The target is a transcriptional regulator TetR C-terminal Firmicutes type domain-containing protein from Paenibacillus.

Target sequence: MTGILLIAQIVSSYPLSVRIFEEFSRHAEFLKIMFGTNGDLSYANRYKNFLAEQMIDKFSYLQPQDEKMHIPRDYLIAYMSSANFGILMHWLESGMKQTPQQMGRIMAQIINYGPIISSGLREK

Starting minibinder sequence: MSEELWKELKELAERIAEAFVEELKGNPEAYKAAKRALEIIRNAPDPSNADELEGLLESMITYAMESQ

A model of the two together, with the target as the first chain:
Amino acid sequence: MTGILLIAQIVSSYPLSVRIFEEFSRHAEFLKIMFGTNGDLSYANRYKNFLAEQMIDKFSYLQPQDEKMHIPRDYLIAYMSSANFGILMHWLESGMKQTPQQMGRIMAQIINYGPIISSGLREK
Amino acid sequence: MSEELWKELKELAERIAEAFVEELKGNPEAYKAAKRALEIIRNAPDPSNADELEGLLESMITYAMESQ
């Protein structure tokens, strides 16, 4: 039960993130207009606010007890929403030098280990 | 919103919602939401629906970036 299901679970999670970055690459100029330097800044602010709202629900499910949080939720949400947006915009603005598969791996590493450990600046 | 931007918004939202429907069949709540989002996107007739489609697109992008 564990071996085949574990492999299938890994593949299942990975294909969605890759598919999403593939669509981002196909619509890069639209996304730059919607979120970029020549776009309406209100779209960028709405995206960050919307990310924050989604994270509130997810974080409340993962840890319902505030006293068990090692940092306040509002700082975590502000950090994550800004970082995710910045990574997407940098990839688009720098010419999408990494493939969608590489972007999926980069996002997974940063989300799971944080920027210092995932980058190798400090050992796990 | 220009007609070109509307067509691009609708096409991007539709492709992403299709990916969600295909990849999230094993999660009944997410699958139901993805199917609903796809239906709304496909049936949207003109740019008066842009705010709703932008909201759906933002929700799907957020989910994908956070599900890793």

All structures and binding effects here are model predictions, so experiments might show something different.

## Mutant 1: position 23

The predicted effect of changing binder glutamate 23 to arginine is weaker binding. In the starting design, our first incumbent, this helix 1 glutamate rests against target Leu16 and forms a salt bridge with target Arg19. The mutant cannot be placed reliably on the target, plausibly because an attractive charge pair becomes a repulsive one. The edit is dropped.

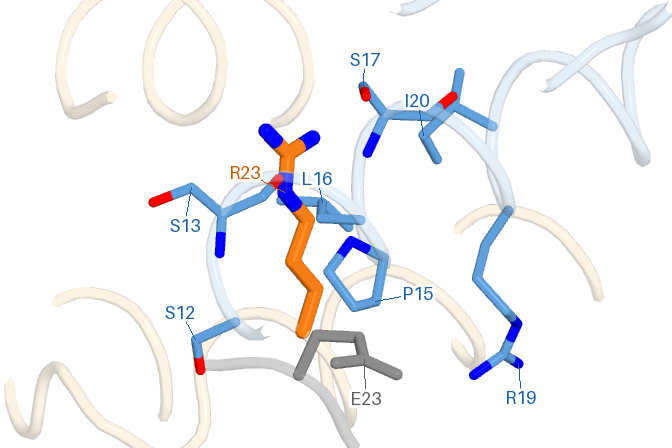
Glutamate 23 to arginine, overlaid on the incumbent's pose, with the old side chain gray, the new one orange, and target residues including Leu16 and Arg19 blue. These views use one predicted model apiece and draw its polar contacts as dashes; some don't hold up in repeat predictions, and the text doesn't count them.

## Mutant 2: positions 19 and 58

According to the prediction, alanine 19 to serine with glutamate 58 to leucine leaves the binder about as good at holding the target. On helix 1, Ala19 lies against target Arg19, whereas serine only grazes target Glu23. On helix 3, Glu58 lies against target Tyr47 and Phe50, whereas leucine just brushes target Phe35 and Tyr47. The added hydrophobic surface seems to go largely unused, and the incumbent stays.

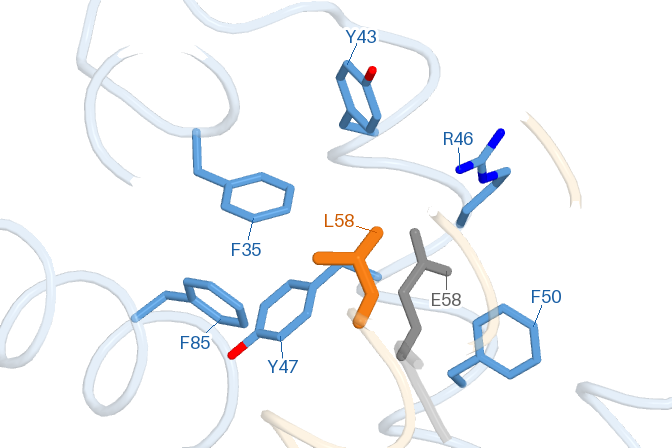
Glutamate 58 to leucine, with target Phe35, Tyr47 and Phe50.

## Mutant 3: positions 11 and 65

All told, the mutant with glutamate 11 to serine and methionine 65 to asparagine is predicted to bind more weakly. Binder Glu11 touches target His27, and binder Met65 touches target Asn84. Shorter side chains may fail to reach these partners, but no dependable pose shows this, and neither edit can be blamed alone. Both are discarded.

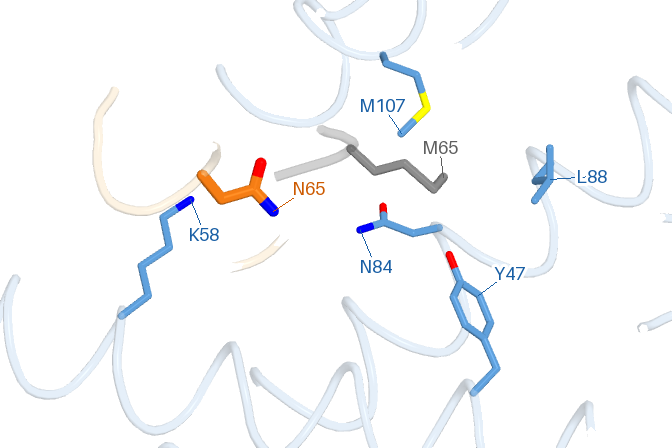
Methionine 65 to asparagine, overlaid on the incumbent's pose near target Tyr47 and Asn84.

## Mutant 4: position 19

With alanine 19 to glutamate, modelled engagement of the target wanes. Since binder Ala19 sits against target Arg19, we might expect a new salt bridge, yet the mutant's placement is uncertain. Glutamate may be too large here, or be repelled by nearby target Glu23. Alanine stays.

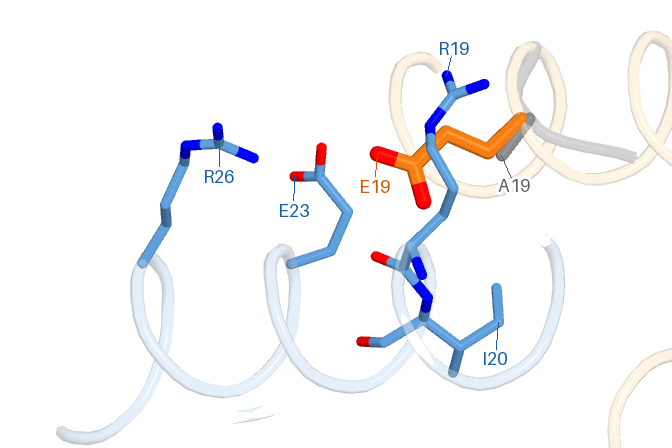
Alanine 19 to glutamate, overlaid on the incumbent's pose beside target Arg19 and Glu23.

## Mutant 5: position 19

Alanine 19 to glycine is a regression from the incumbent in predicted binding. Glycine removes the methyl group that meets target Arg19 and makes the backbone more flexible, which generally destabilizes a helix. Either could matter, though there is no trustworthy complex to inspect. The edit is not kept.

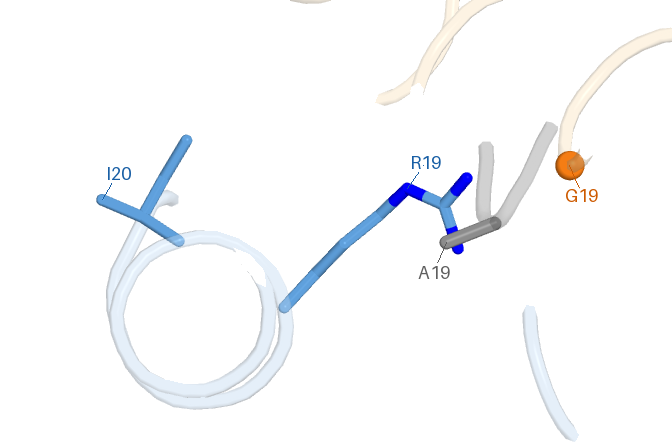
Alanine 19 to glycine, with target Arg19 and Ile20.

## Mutant 6: positions 22 and 61

The expected effect of glutamate 22 to arginine plus isoleucine 61 to glutamate is that binding weakens. In the incumbent, Glu22 pairs with target Arg19, while Ile61 nestles against target Phe24 and Tyr47. The new contacts cannot be assigned. Reversing a paired charge and putting a carboxylate among aromatic rings are both plausible costs, and neither edit goes forward.

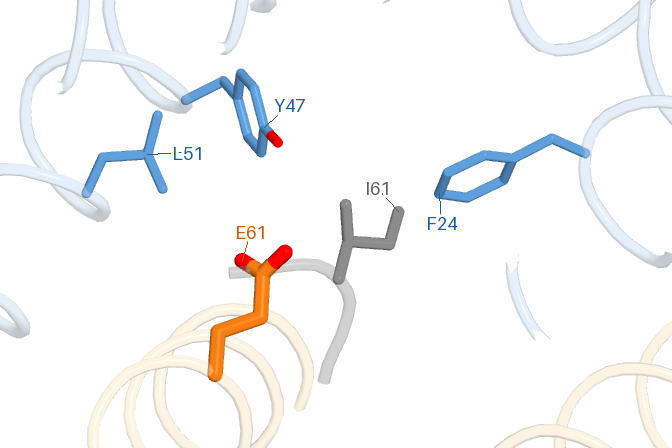
Isoleucine 61 to glutamate, overlaid on the incumbent's pose among target Phe24, Tyr47 and Leu51.

## Mutant 7: positions 9 and 24

Leucine 9 to phenylalanine with leucine 24 to threonine makes the binder worse at holding the target, according to the prediction. These leucines sit toward opposite ends of helix 1, Leu9 on target Phe30 and Leu24 on target Leu16. Without a reliable pose, we can only infer that the ring crowds one site or threonine underfills the other. Both leucines stay.

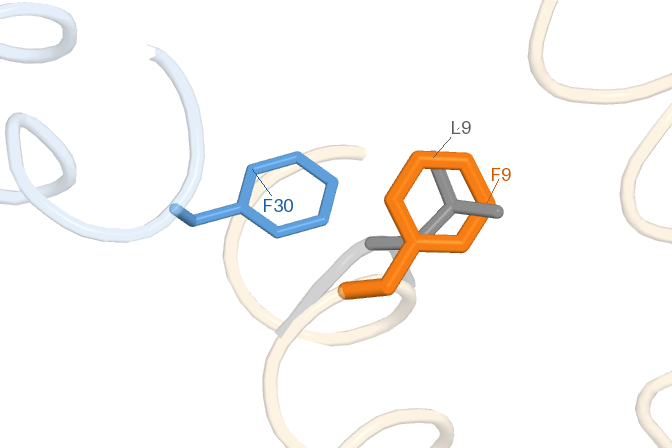
Leucine 9 to phenylalanine, overlaid on the incumbent's pose beside target Phe30.

## Mutant 8: positions 12 and 66

Taken together, leucine 12 to arginine and glutamate 66 to methionine give weaker computed binding. Binder Leu12 is tucked among target Glu23, His27, Phe30 and Leu31. Binder Glu66 touches target Met55, hydrogen-bonds to target Asn84 and has a backbone hydrogen bond with target Lys58. The mutant's arrangement is unresolved. Arginine may suit the partly hydrophobic site poorly, but its effect is not isolated, and both edits are dropped.

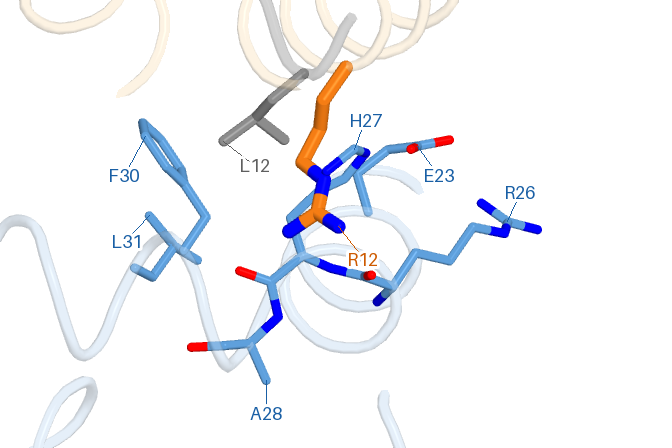
Leucine 12 to arginine, overlaid on the incumbent's pose among target Glu23, His27, Phe30 and Leu31.

## Mutant 9: position 19

On changing alanine 19 to proline, predicted engagement declines. Alanine's contact with target Arg19 gives way to a complex too uncertain to interpret. Proline lacks the backbone amide hydrogen that a helix needs, so it probably distorts helix 1. The incumbent stands.

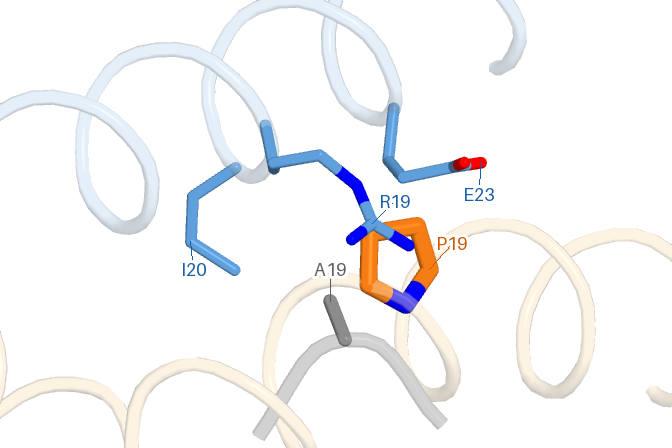
Alanine 19 to proline, overlaid on the incumbent's pose near target Arg19, Ile20 and Glu23.

## Mutant 10: position 24

Leucine 24 to asparagine is a step back from the incumbent in modelled binding. Binder Leu24 meets target Leu16, and the mutant has no well-defined placement. Asparagine is similar in size but polar, which suggests that this contact needs a hydrophobic side chain, as the threonine in mutant 7 also allows. Leucine is retained.

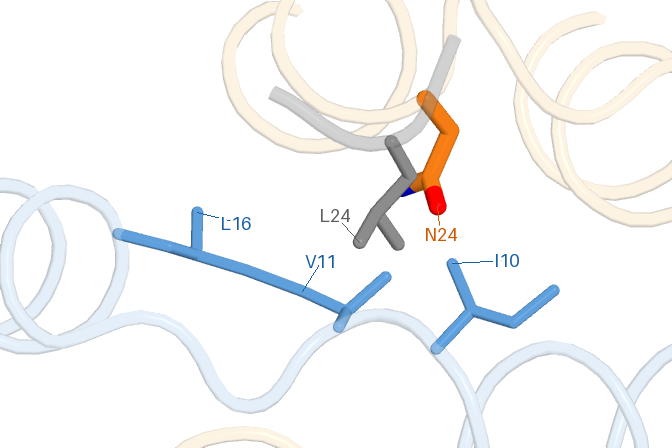
Leucine 24 to asparagine, with target Ile10, Val11 and Leu16.

## Mutant 11: position 58

The predicted effect of glutamate 58 to valine is that binding gets neither clearly stronger nor weaker. Valine keeps glutamate's contacts with target Tyr47 and Phe50, and binder Met65 picks up target Phe21. The charge at position 58 appears dispensable, but valine offers no evident advantage. The starting design remains the incumbent.

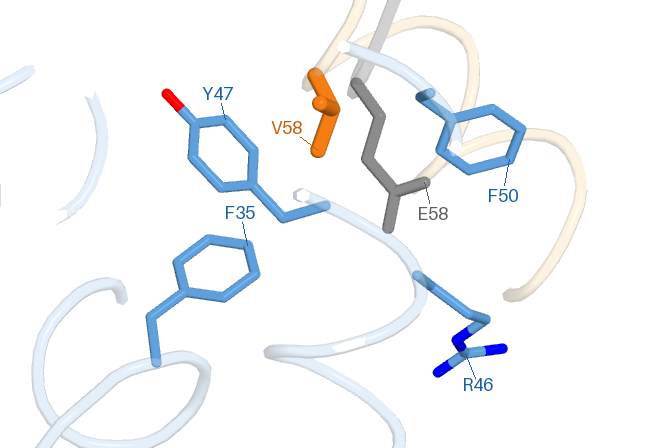
Glutamate 58 to valine, with target Tyr47 and Phe50.

## Mutant 12: positions 5 and 66

According to the prediction, leucine 5 to methionine with glutamate 66 to phenylalanine makes the binder better at holding the target. Binder Met5 keeps leucine's contact with target Phe30 and extends to target Ile33 and Met34. Binder Phe66 trades glutamate's contacts, hydrogen bonds included, for packing against target Phe59 and Met80.

The binder also shifts: its Arg15 gains a salt bridge with target Glu23 while nearing the like-charged target Arg26, and its Glu54 leaves target Tyr43. Burying more hydrophobic surface may explain the gain, though the credit cannot be divided. Both edits enter the new incumbent.

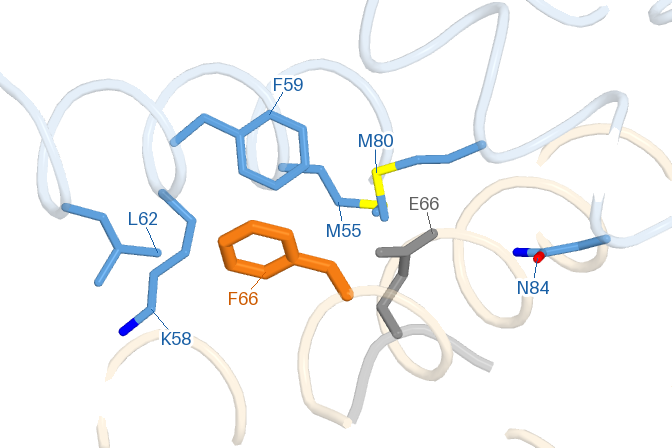
Glutamate 66 to phenylalanine, with target Met55, Phe59, Met80 and Asn84.

## Mutant 13: position 66

All told, the phenylalanine 66 to leucine mutant is expected to bind much like the incumbent. Leucine keeps target Met80, exchanges target Phe59 for Met55, and restores the backbone hydrogen bond with target Lys58. An aromatic ring therefore seems unnecessary in this hydrophobic patch. Phe66 is carried forward nonetheless.

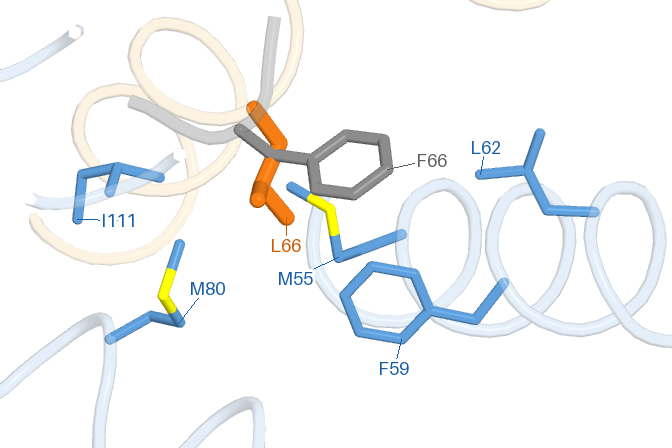
Phenylalanine 66 to leucine, with target Met55, Phe59 and Met80.

## Mutant 14: position 51

With aspartate 51 to asparagine, computed engagement persists essentially unchanged. This helix 3 residue skims target Asn45 before the edit and target Arg46 afterward, so it probably contributes little in this pose. As in mutant 13, binder Arg15 loses both its salt bridge and its like-charge neighbor. Asp51 stays.

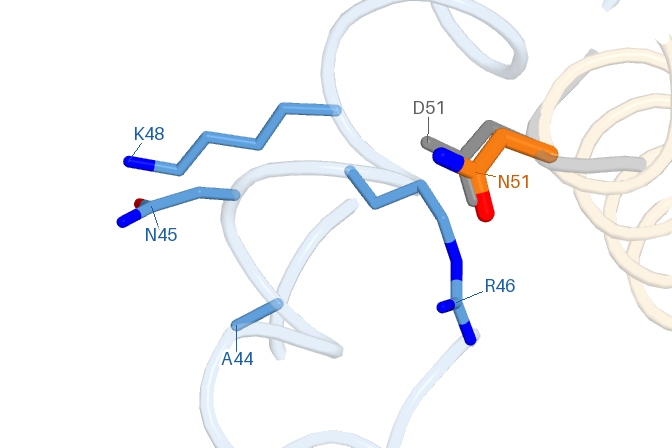
Aspartate 51 to asparagine, with target Asn45 and Arg46.

## Mutant 15: positions 56 and 60

Leucine 56 to serine with methionine 60 to phenylalanine falls behind the incumbent in predicted binding. Binder position 56 exchanges a glancing contact with target Asn49 for one with target Met1, and position 60 moves from target Leu51 to Ile4. The binder repositions, gaining contacts along helix 3, while its Met1 loses target Met34 and its Met5 loses target Ile33. Either edit could drive this apparently poor trade, and neither is kept.

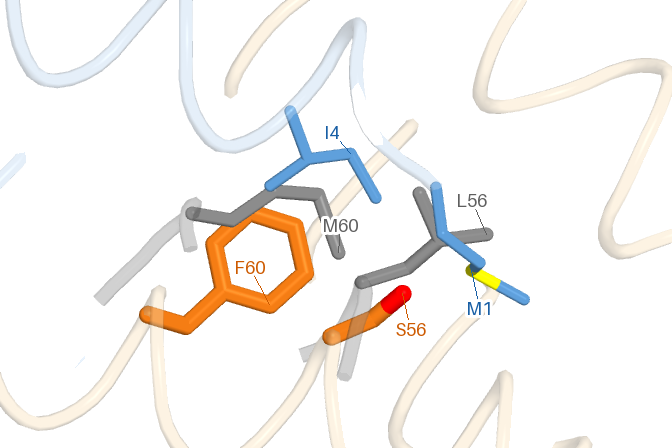
Methionine 60 to phenylalanine and leucine 56 to serine near target Met1 and Ile4, with the old binder overlaid on the new pose.

## Mutant 16: position 58

The predicted effect of glutamate 58 to alanine is that binding gets far stronger. In the incumbent, Glu58 lies against target Phe85, whereas alanine settles against target Phe50 and Leu51 in a shifted pose. Binder Met1 and Met5 now reach target Tyr43, giving up target Met34 and Ile33 respectively.

A small, helix-favoring residue may let helix 3 seat more snugly. Leucine and valine brought no clear gain here, which points to size more than charge removal, although they appeared in a different background. This mutant becomes the incumbent.

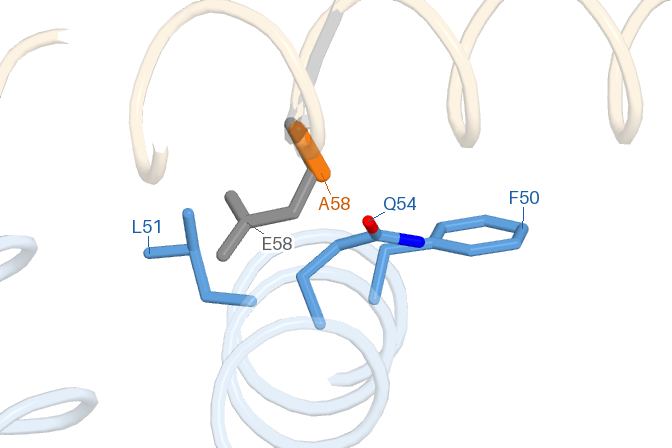
Glutamate 58 to alanine near target Phe50, Leu51 and Gln54, with the old binder overlaid on the new pose.

## Mutant 17: position 12

By the prediction, leucine 12 to phenylalanine makes the binder far worse at holding the target. The ring keeps leucine's contacts with target Glu23, Phe24 and His27 and adds target Leu31, while binder Met5 loses target Phe30. These contacts do not explain so large a drop, though the ring may strain a tight site. Leu12 stays.

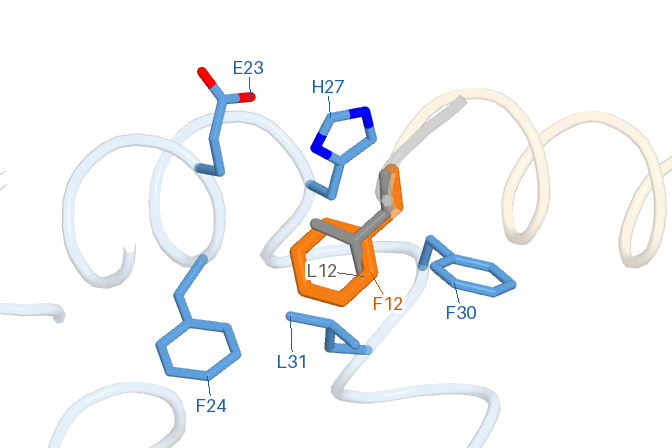
Leucine 12 to phenylalanine, with target Glu23, Phe24, His27 and Leu31.

## Mutant 18: positions 9 and 23

Overall, the mutant with leucine 9 to alanine and glutamate 23 to asparagine is predicted to bind far more weakly. Binder Ala9 sits against target Phe30, which leucine only grazes in the incumbent. Binder Asn23 keeps target Leu16 but loses the packing and salt bridge with target Arg19. That lost charge pair is a likely cause, consistent with mutant 1, but the alanine may share the blame. Both edits are rejected.

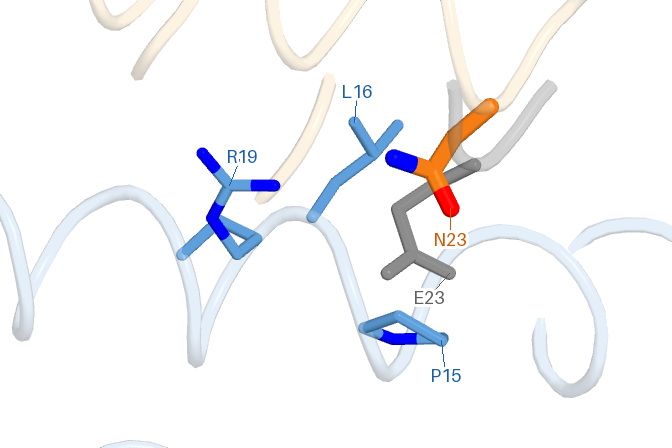
Glutamate 23 to asparagine, with target Pro15, Leu16 and Arg19.

## Mutant 19: position 8

With glutamate 8 to arginine, modelled engagement of the target intensifies. This helix 1 position keeps its contact with target Phe30 but loses its hydrogen bond to target His27. Binder Met5 also leaves target Met34, and binder Glu11 leaves target His27, so the contacts do not account for the gain. Arg8 joins the incumbent.

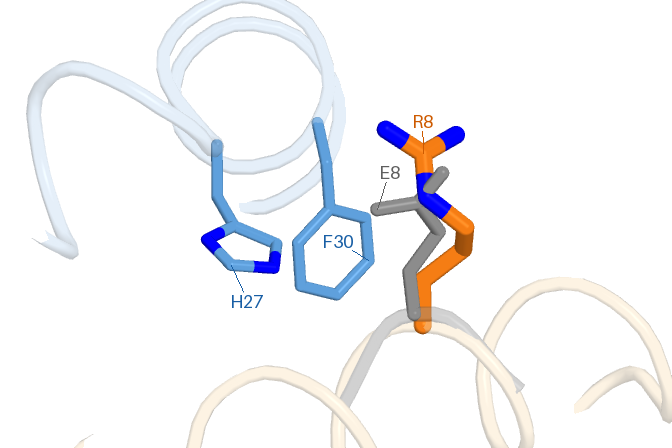
Glutamate 8 to arginine, with target His27 and Phe30.

## What this target wants

The best design overall combines leucine 5 to methionine, glutamate 8 to arginine, glutamate 58 to alanine and glutamate 66 to phenylalanine. It is predicted to bind far better than the start, and its interface is modelled with confidence.

Final sequence: MSEEMWKRLKELAERIAEAFVEELKGNPEAYKAAKRALEIIRNAPDPSNADELEGLLASMITYAMFSQ

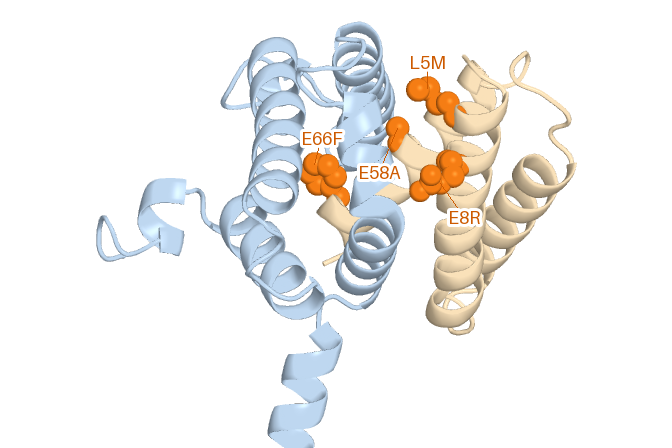
The whole final complex, with the target pale blue, the binder pale orange, and side chains that differ from the start as orange spheres.

On binder helix 1, the predictions favor glutamates at 22 and 23 facing target Arg19, with the clearer evidence for 23. They favor leucine at 24 against target Leu16, leucine at 12 against target Phe24 and His27, and a small, helix-compatible residue at 19. Near target Phe30, they favor arginine at 8, for unclear reasons, and methionine at 5, whose contribution is never isolated.

On binder helix 3, the predictions favor alanine at 58 against target Phe50 and Leu51, and either phenylalanine or leucine at 66 beside target Met80. Binder Ile61 sits among target Ile20, Phe24, Tyr47 and Leu51, and is probably best left hydrophobic.

The predictions argue against reversing the charge at binder position 23, putting a polar residue at 24, enlarging 12, or placing glycine, proline or glutamate at 19. Hydrophobic side chains appear to help only where their size suits the space that the target offers.